The surface covered by the binder belongs to a barstar (barnase inhibitor) domain-containing protein from Betaproteobacteria, and is formed by parts of two helices and the loops beside them. It combines acidic side chains, tryptophans and exposed backbone, with basic residues in the loops. The binder is a 76-residue minibinder made of two helices. None of the designs described here has been made or assayed, so every structure and every effect on binding is a computed prediction.

Target sequence: MSTSTAPRPLTALLADLSRAGVRPLPPGSAERLAAAASQIGFSCARIDLGDCEDKAALLARIATALAFPRWFGHNWDALADCLGDLGWHPAKGHVLLLEHAGSFRERHTEDFETLLAILRESAALWAGEQLAFWAFVDLSGPDAG

Starting binder sequence: MTEEEVREILEELEEIDRELSKIRHAANRIAKRLQRLLIENGNDEEISELIKKIREILRIIYGAQKAVYDIMDELA

Modelled complex:
């Protein structure tokens, strides 16, 4: 099945701690990444931002996708705290897929950059414990259509 | 209760929550180290049992933080 001459299987990519972090989400890849994560015991949370209107909605969607505890404070510090924990959501590693982010990024650029900073910090914290934390983020613009 | 008394209690509950978070972070760090060791050592039964015990500690802390949140929400 993996007959491509260059790319490693997605499971091997996800298991590579040296590569773990915040990455662009390749178009059409979400299902393949989710399947690969499942195969190696990683969690996979898919967060659709296509109709996400503001920071509060963004935080709520992440909290729902990762089953954050009810005491989640719905602010950036609370997000970083929960992303660094995930003990209620056990897995050998974690994958977040942030899909359709173009409109949110354009309308709420500062919030989006804050989210990216938190995701990068989270990946670094997990890497410090030699565990993989991946955030694949749709960085494309809105449809040019 | 007066508004000042409520405010003082809320401040004390926030302090309790901060301390619970510190304990939670320490327990979570141990859980992460054990998870890494389990990955490196495959089906090590002793490591698996330790992970279960650390996660039980985490569950208790999560419950305590929920209780603190519920009280704060009731007072607000």
């Amino acid at each position: 099945m993996s007959t491509s001459t260059a790319p490693r299987p997605l499971t091997a990519l996800l298991a590579d701690l040296s590569r773990a972090g915040v990455r662009p989400l390749p178009p059409g890849s979400a299902e393949r990444l989710a399947a690969a994560a499942s195969q190696i015991g990683f969690s996979c949370a898919r967060i659709d931002l296509g109709d996400c209107e503001d920071k509060a909605a963004l935080l709520a969607r992440i909290a729902t996708a990762l089953a954050f505890p009810r005491w989640f404070g719905h602010n950036w510090d609370a997000l970083a705290d929960c992303l660094g924990d995930l003990g209620w959501h056990p897995a050998k590693g974690h994958v977040l897929l942030l899909e359709h982010a173009g409109s949110f990024r354009e309308r709420h650029t500062e919030d989006f950059e804050t989210l990216l900073a938190i995701l990068r910090e989270s990946a670094a914290l997990w890497a410090g414990e030699q565990l993989a934390f991946w955030a694949f983020v749709d960085l494309s613009g809105p449809d040019a259509g | 209760m007066t508004e000042e008394e409520v405010r003082e209690i809320l401040e004390e509950l926030e302090e309790i929550d901060r301390e619970l978070s510190k304990i939670r972070h320490a327990a979570n760090r141990i859980a992460k180290r054990l998870q890494r060791l389990l990955i490196e050592n495959g089906n090590d039964e002793e490591i698996s049992e330790l992970i279960k015990k650390i996660r039980e500690i985490l569950r208790i802390i999560y419950g305590a933080q929920k209780a603190v949140y519920d009280i704060m929400d009731e007072l607000a």

In the starting model, the binder's first helix runs past target Asp81 and Asp85 towards Glu129 and Leu131, while its second lies along target Trp71, Gly87, Trp88 and Pro90. Each mutant is built on the current lead, the best design up to that point, and compared with it.

The first mutant carries Gln35Met, in the first helix, where the glutamine rests against target Leu131. It is predicted to bind better and becomes the current lead. The methionine keeps Leu131 and also reaches target Ala91 and Lys92, while binder Asn43 gains a hydrogen bond to Lys92. A flexible, nonpolar side chain probably suits this patch of aliphatic carbon better than an amide does.

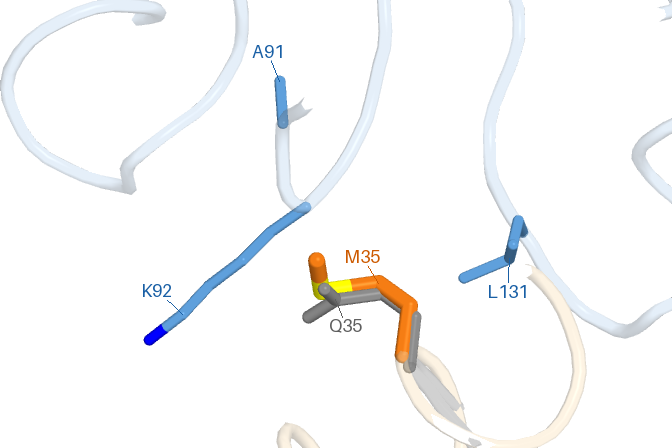
Gln35Met beside target Ala91, Lys92 and Leu131, with the old side chain in gray, the new one in orange and target residues in blue. Each close-up shows one of several predicted models, with close polar atoms joined by dashes; some don't hold up in repeat predictions, and the text doesn't count them.

One turn earlier, binder Lys32 hydrogen-bonds to the backbone of target Gly84 and lies against Trp126, Glu129 and Leu131. With Lys32Ala, predicted affinity decreases sharply, and the mutant cannot be placed reliably on the target. Alanine has neither the reach nor the terminal amine of lysine, and either loss could be responsible.

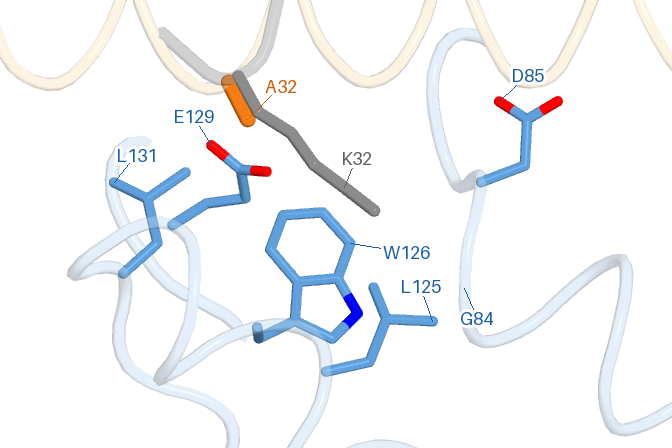
Lys32Ala laid onto the earlier design's pose, with target Gly84, Trp126, Glu129 and Leu131.

The neighbouring substitution Arg33Asn replaces a residue that forms a salt bridge with target Glu129 in the current lead. This mutant is predicted to bind much worse, and no dependable complex emerges. Asparagine is short and neutral, so it presumably cannot maintain the pairing with the glutamate.

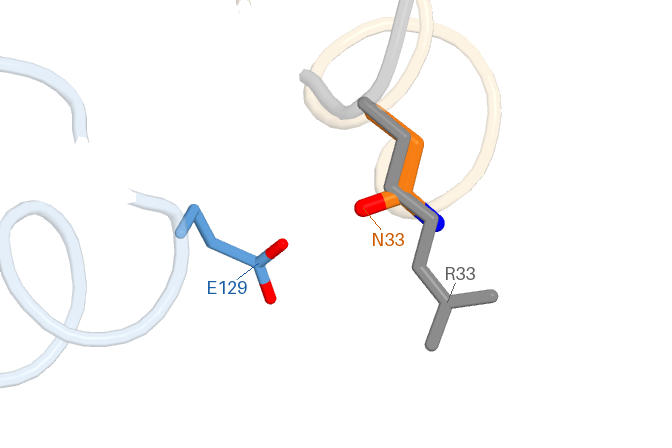
Arg33Asn and target Glu129.

In the second helix, Tyr62Arg exchanges a ring that contacts target Asp85, Gly87 and Trp88. The tyrosine also hydrogen-bonds to Asp85 and to the backbone of Gly87 and Trp88, and makes a backbone hydrogen bond with Trp71. Predicted affinity decreases greatly, leaving the binding mode uncertain. Although arginine can donate hydrogen bonds, it probably cannot reproduce the geometry of a hydroxyl held on a rigid ring.

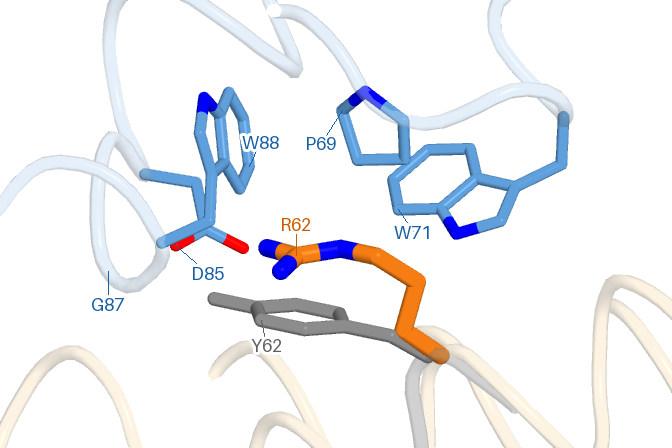
Tyr62Arg superimposed on the earlier design's pose, with target Trp71, Asp85, Gly87 and Trp88.

Lys32Met returns to the lysine that links the target's Gly84 backbone with Trp126, Glu129 and Leu131. The mutant is predicted to bind far worse and has no well-defined placement. Methionine preserves much of the length and nonpolar surface of lysine, which suggests that the charged, hydrogen-bonding amine is the missing feature.

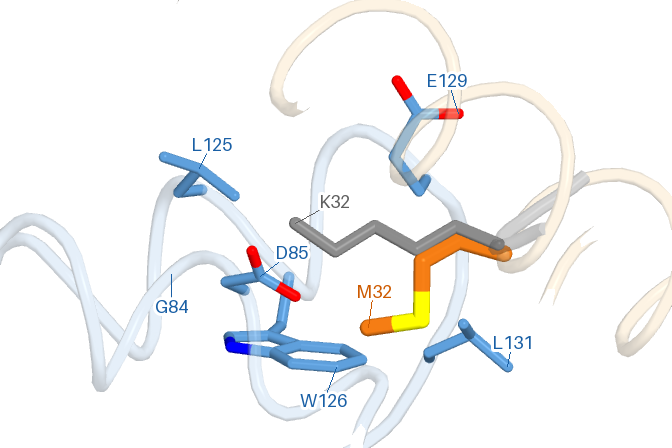
Lys32Met in the earlier design's pose, near target Gly84, Trp126, Glu129 and Leu131.

Lys32Val puts a short, branched side chain in place of the same lysine, with its bond to Gly84 and its contacts around Trp126. Predicted affinity again decreases steeply, and the complex is unresolved. Alanine, methionine and valine differ in size and shape but all lack the amine, so nonpolar contact alone appears insufficient here.

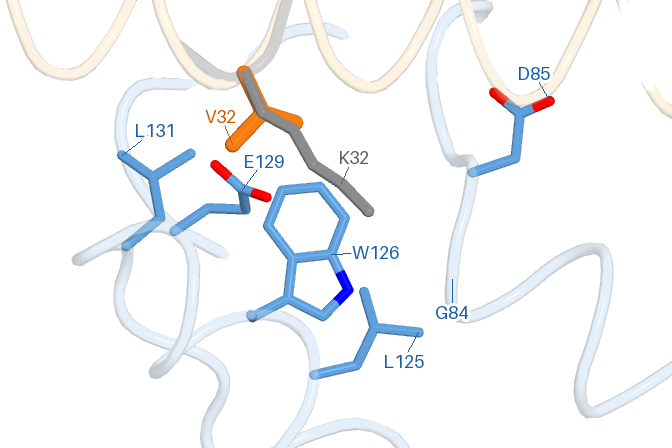
Lys32Val overlaid on the earlier design's pose, with target Gly84, Trp126, Glu129 and Leu131.

Binder Arg24, in the first helix, forms salt bridges with target Asp81 and Asp85, and Arg24Lys retains its positive charge. The mutant is predicted to bind much worse, with no trustworthy orientation on the target. The broad guanidinium group of arginine can probably span the neighbouring carboxylates in a way that a single amine cannot.

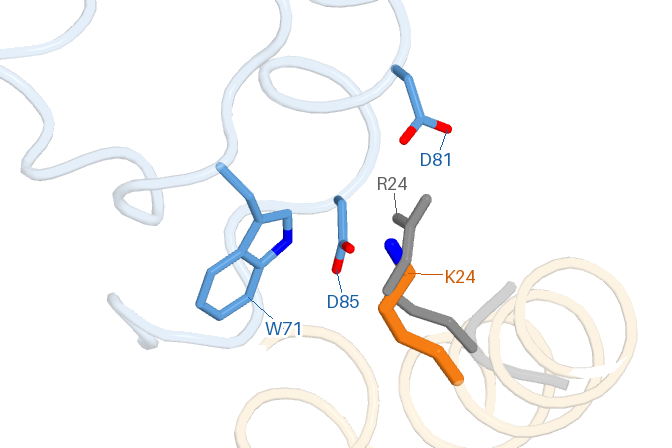
Arg24Lys with target Trp71, Asp81 and Asp85.

Arg29His alters a first-helix residue that only grazes target Glu129. A large decrease in predicted affinity follows, even though the histidine hydrogen-bonds to Glu129. The contacts do not explain this result. One possibility is that a mostly neutral ring gives up a useful positive charge near an acidic surface.

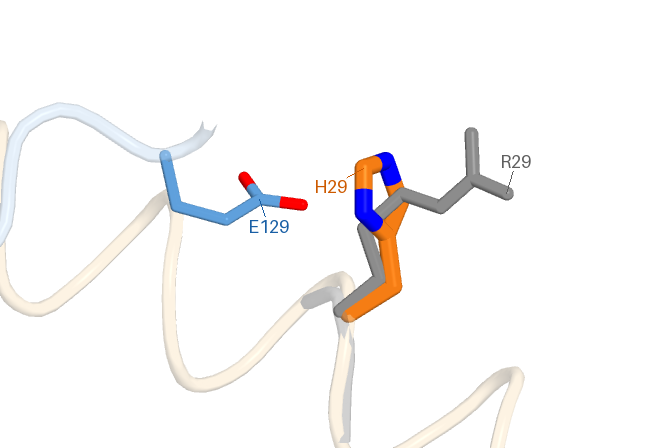
Arg29His and target Glu129.

Tyr62Phe removes only the hydroxyl from the tyrosine that sits against target Asp85, Gly87 and Trp88 and hydrogen-bonds with them. Predicted affinity decreases markedly, and the model settles on no reliable complex. Since the ring is retained, the comparison points to the hydroxyl and its hydrogen bonds. Taken with the arginine mutant, it suggests that this site needs both the ring and the polar tip.

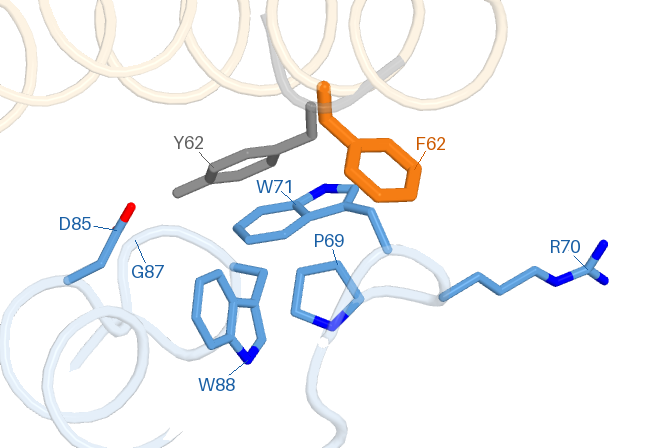
Tyr62Phe laid onto the earlier design's pose, with target Trp71, Asp85, Gly87 and Trp88.

Near the end of the first helix, Ile39Phe enlarges a side chain that touches target Lys92. This mutant is predicted to bind far worse. The phenylalanine still meets Lys92, but binder Asn43 loses its hydrogen bond to that lysine and binder Tyr62 loses its backbone hydrogen bond with Trp71. The bulkier ring may shift the binder enough to disturb both nearby and distant contacts.

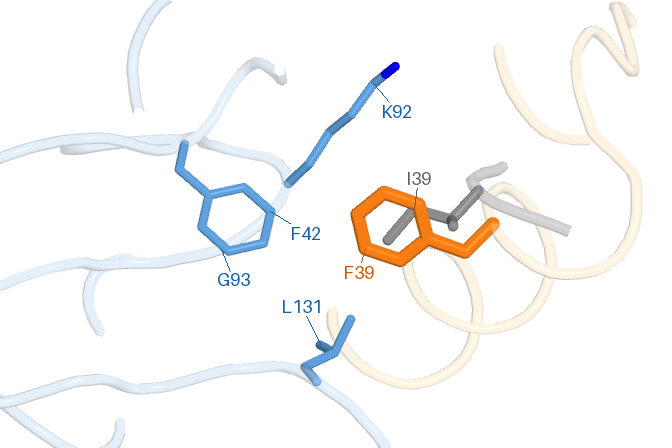
Ile39Phe among target Phe42, Lys92, Gly93 and Leu131.

In the loop between the binder's helices, Asn43Asp changes the residue that hydrogen-bonds to target Lys92. Predicted affinity increases, and the new lead carries Asp43 together with Met35. The hydrogen bond becomes a salt bridge. Aspartate has nearly the shape of asparagine, so it probably adds electrostatic attraction with little rearrangement.

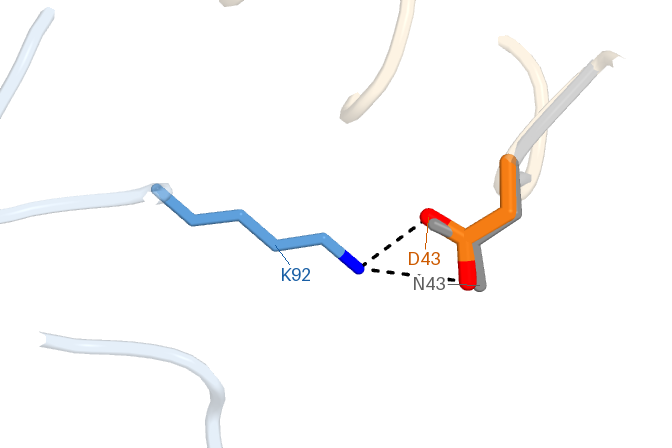
Asn43Asp and target Lys92.

Leu10Ile lies early in the first helix, where the leucine has no persistent contact with the target. Predicted affinity is essentially unchanged, and the substitution is not kept. The isoleucine likewise stays clear of the target, consistent with a conservative exchange outside the interface.

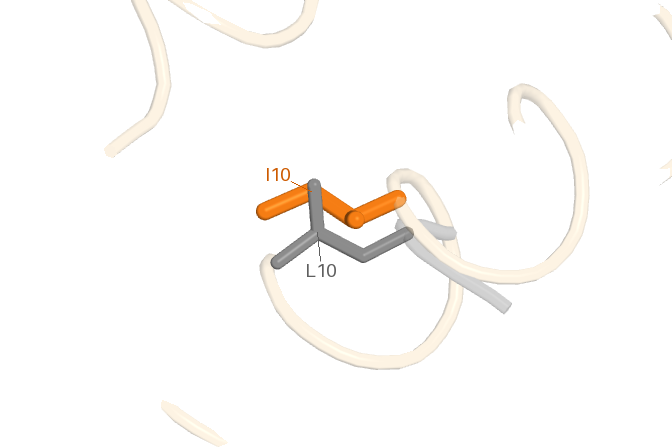
Leu10Ile, with no target residue close enough to be drawn.

Binder Asn28 sits against target Asp85 and hydrogen-bonds to both its side chain and its backbone. The Asn28Lys mutant is predicted to bind much worse and yields no convincing complex. Lysine complements the charge of the aspartate, but it is probably too long for this close approach, and it cannot both donate and accept hydrogen bonds as an amide does.

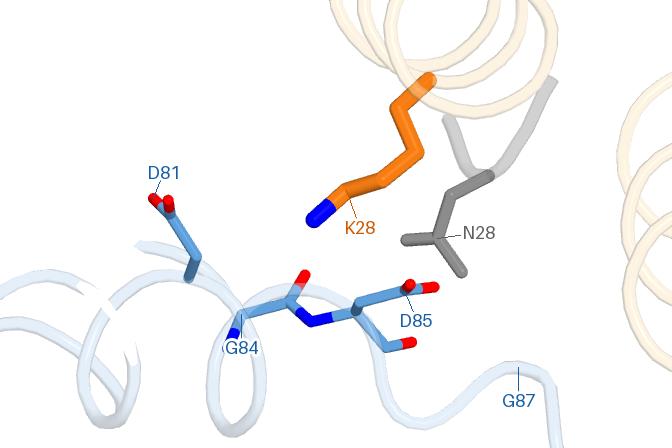
Asn28Lys with target Asp81, Gly84, Asp85 and Gly87.

In the second helix, Leu58Phe replaces a leucine that makes only marginal contact with target Gly87. Here predicted affinity decreases substantially. The phenylalanine lies against Gly87 and Trp88, but binder Tyr62, one turn away, loses its close packing with Asp85 and Gly87. The new ring seems to gain its contacts by crowding a more valuable neighbour.

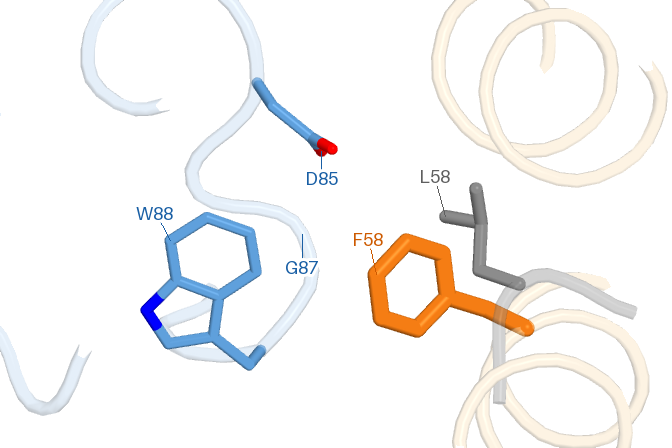
Leu58Phe beside target Asp85, Gly87 and Trp88.

Arg29Lys revisits the arginine that brushes target Glu129. The mutant is predicted to bind about as well as the current lead, which is retained. The lysine rests against Glu129, while at target Trp71 a contact from binder Lys66 appears and one from Arg24 disappears. The contrast with histidine suggests that position 29 needs a flexible, positive side chain more than a particular hydrogen bond.

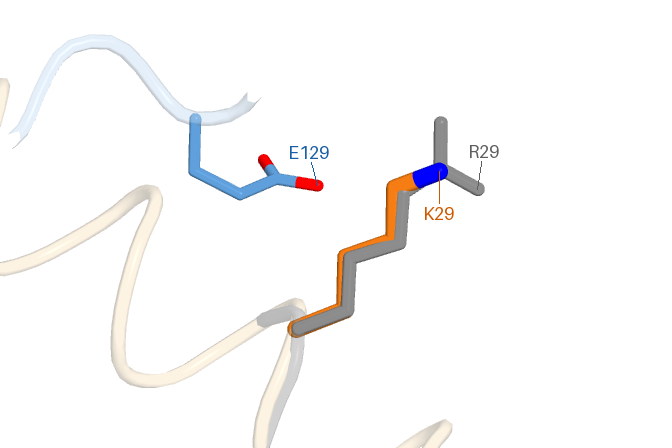
Arg29Lys and target Glu129.

Arg24Ala truncates the arginine that, in the current lead, pairs with target Asp81 and Asp85 and leans on Trp71. It is predicted to bind far worse, and its position on the target is indeterminate. Alanine can supply neither the salt bridges nor the reach to the tryptophan. Because lysine also fares poorly, the site appears to need the shape of arginine as well as its charge.

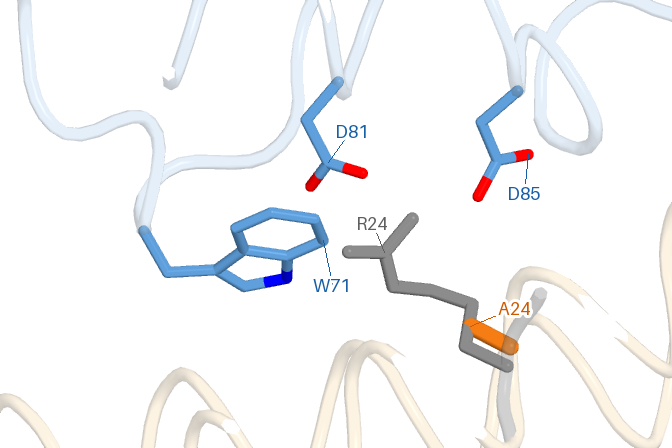
Arg24Ala placed in the earlier design's pose, with target Trp71, Asp81 and Asp85.

Lys66Asp reverses the charge of a second-helix residue that is only in slight contact with target Trp71. This mutant is predicted to bind better and takes over as the current lead. The aspartate lies against target Arg70, forms a salt bridge with it, and hydrogen-bonds to the backbone of Arg70 and Trp71. Binder Asp70 also gains a salt bridge to Arg70. The lysine probably repelled this arginine, whereas a short carboxylate can attract it and accept hydrogen bonds from the loop's backbone amides.

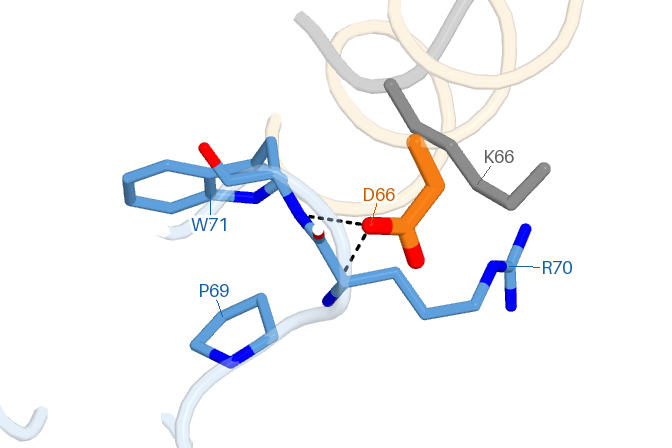
Lys66Asp with target Pro69, Arg70 and Trp71.

The best design overall therefore combines Gln35Met, Asn43Asp and Lys66Asp. It is predicted to bind much better than the starting design, and its interface is modelled with confidence.

Final binder sequence: MTEEEVREILEELEEIDRELSKIRHAANRIAKRLMRLLIENGDDEEISELIKKIREILRIIYGAQDAVYDIMDELA

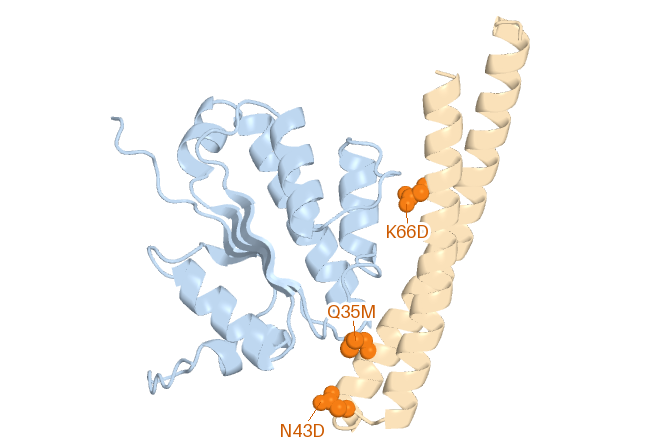
The whole final complex, with the target in pale blue, the binder in pale orange and the side chains that differ from the start as orange spheres.

For this target, the predictions favor a binder that preserves a precise polar core. Around target Asp81, Gly84 and Asp85, that means arginine at binder position 24, a compact amide at 28, lysine at 32 and tyrosine, complete with its hydroxyl, at 62. Near target Glu129 they favor arginine at 33 and either arginine or lysine at 29. Binder His25, Arg36, Arg55, Gln65 and Tyr69 also contribute contacts, but were not varied.

At the margins of the site, the favored side chains match the local chemistry: methionine at 35 against target Ala91, Lys92 and Leu131, aspartate at 43 opposite Lys92, and aspartate at 66, supported by binder Asp70, opposite Arg70. The predictions argue against replacing the aliphatic residues at 39 and 58 with bulky rings, removing positive charge at 29, 32 or 33, and treating lysine for arginine at 24 or phenylalanine for tyrosine at 62 as harmless exchanges. Overall, they favor positive groups facing the target's acidic helices and negative groups facing its basic loop residues, provided that each side chain fits without displacing the core hydrogen bonds.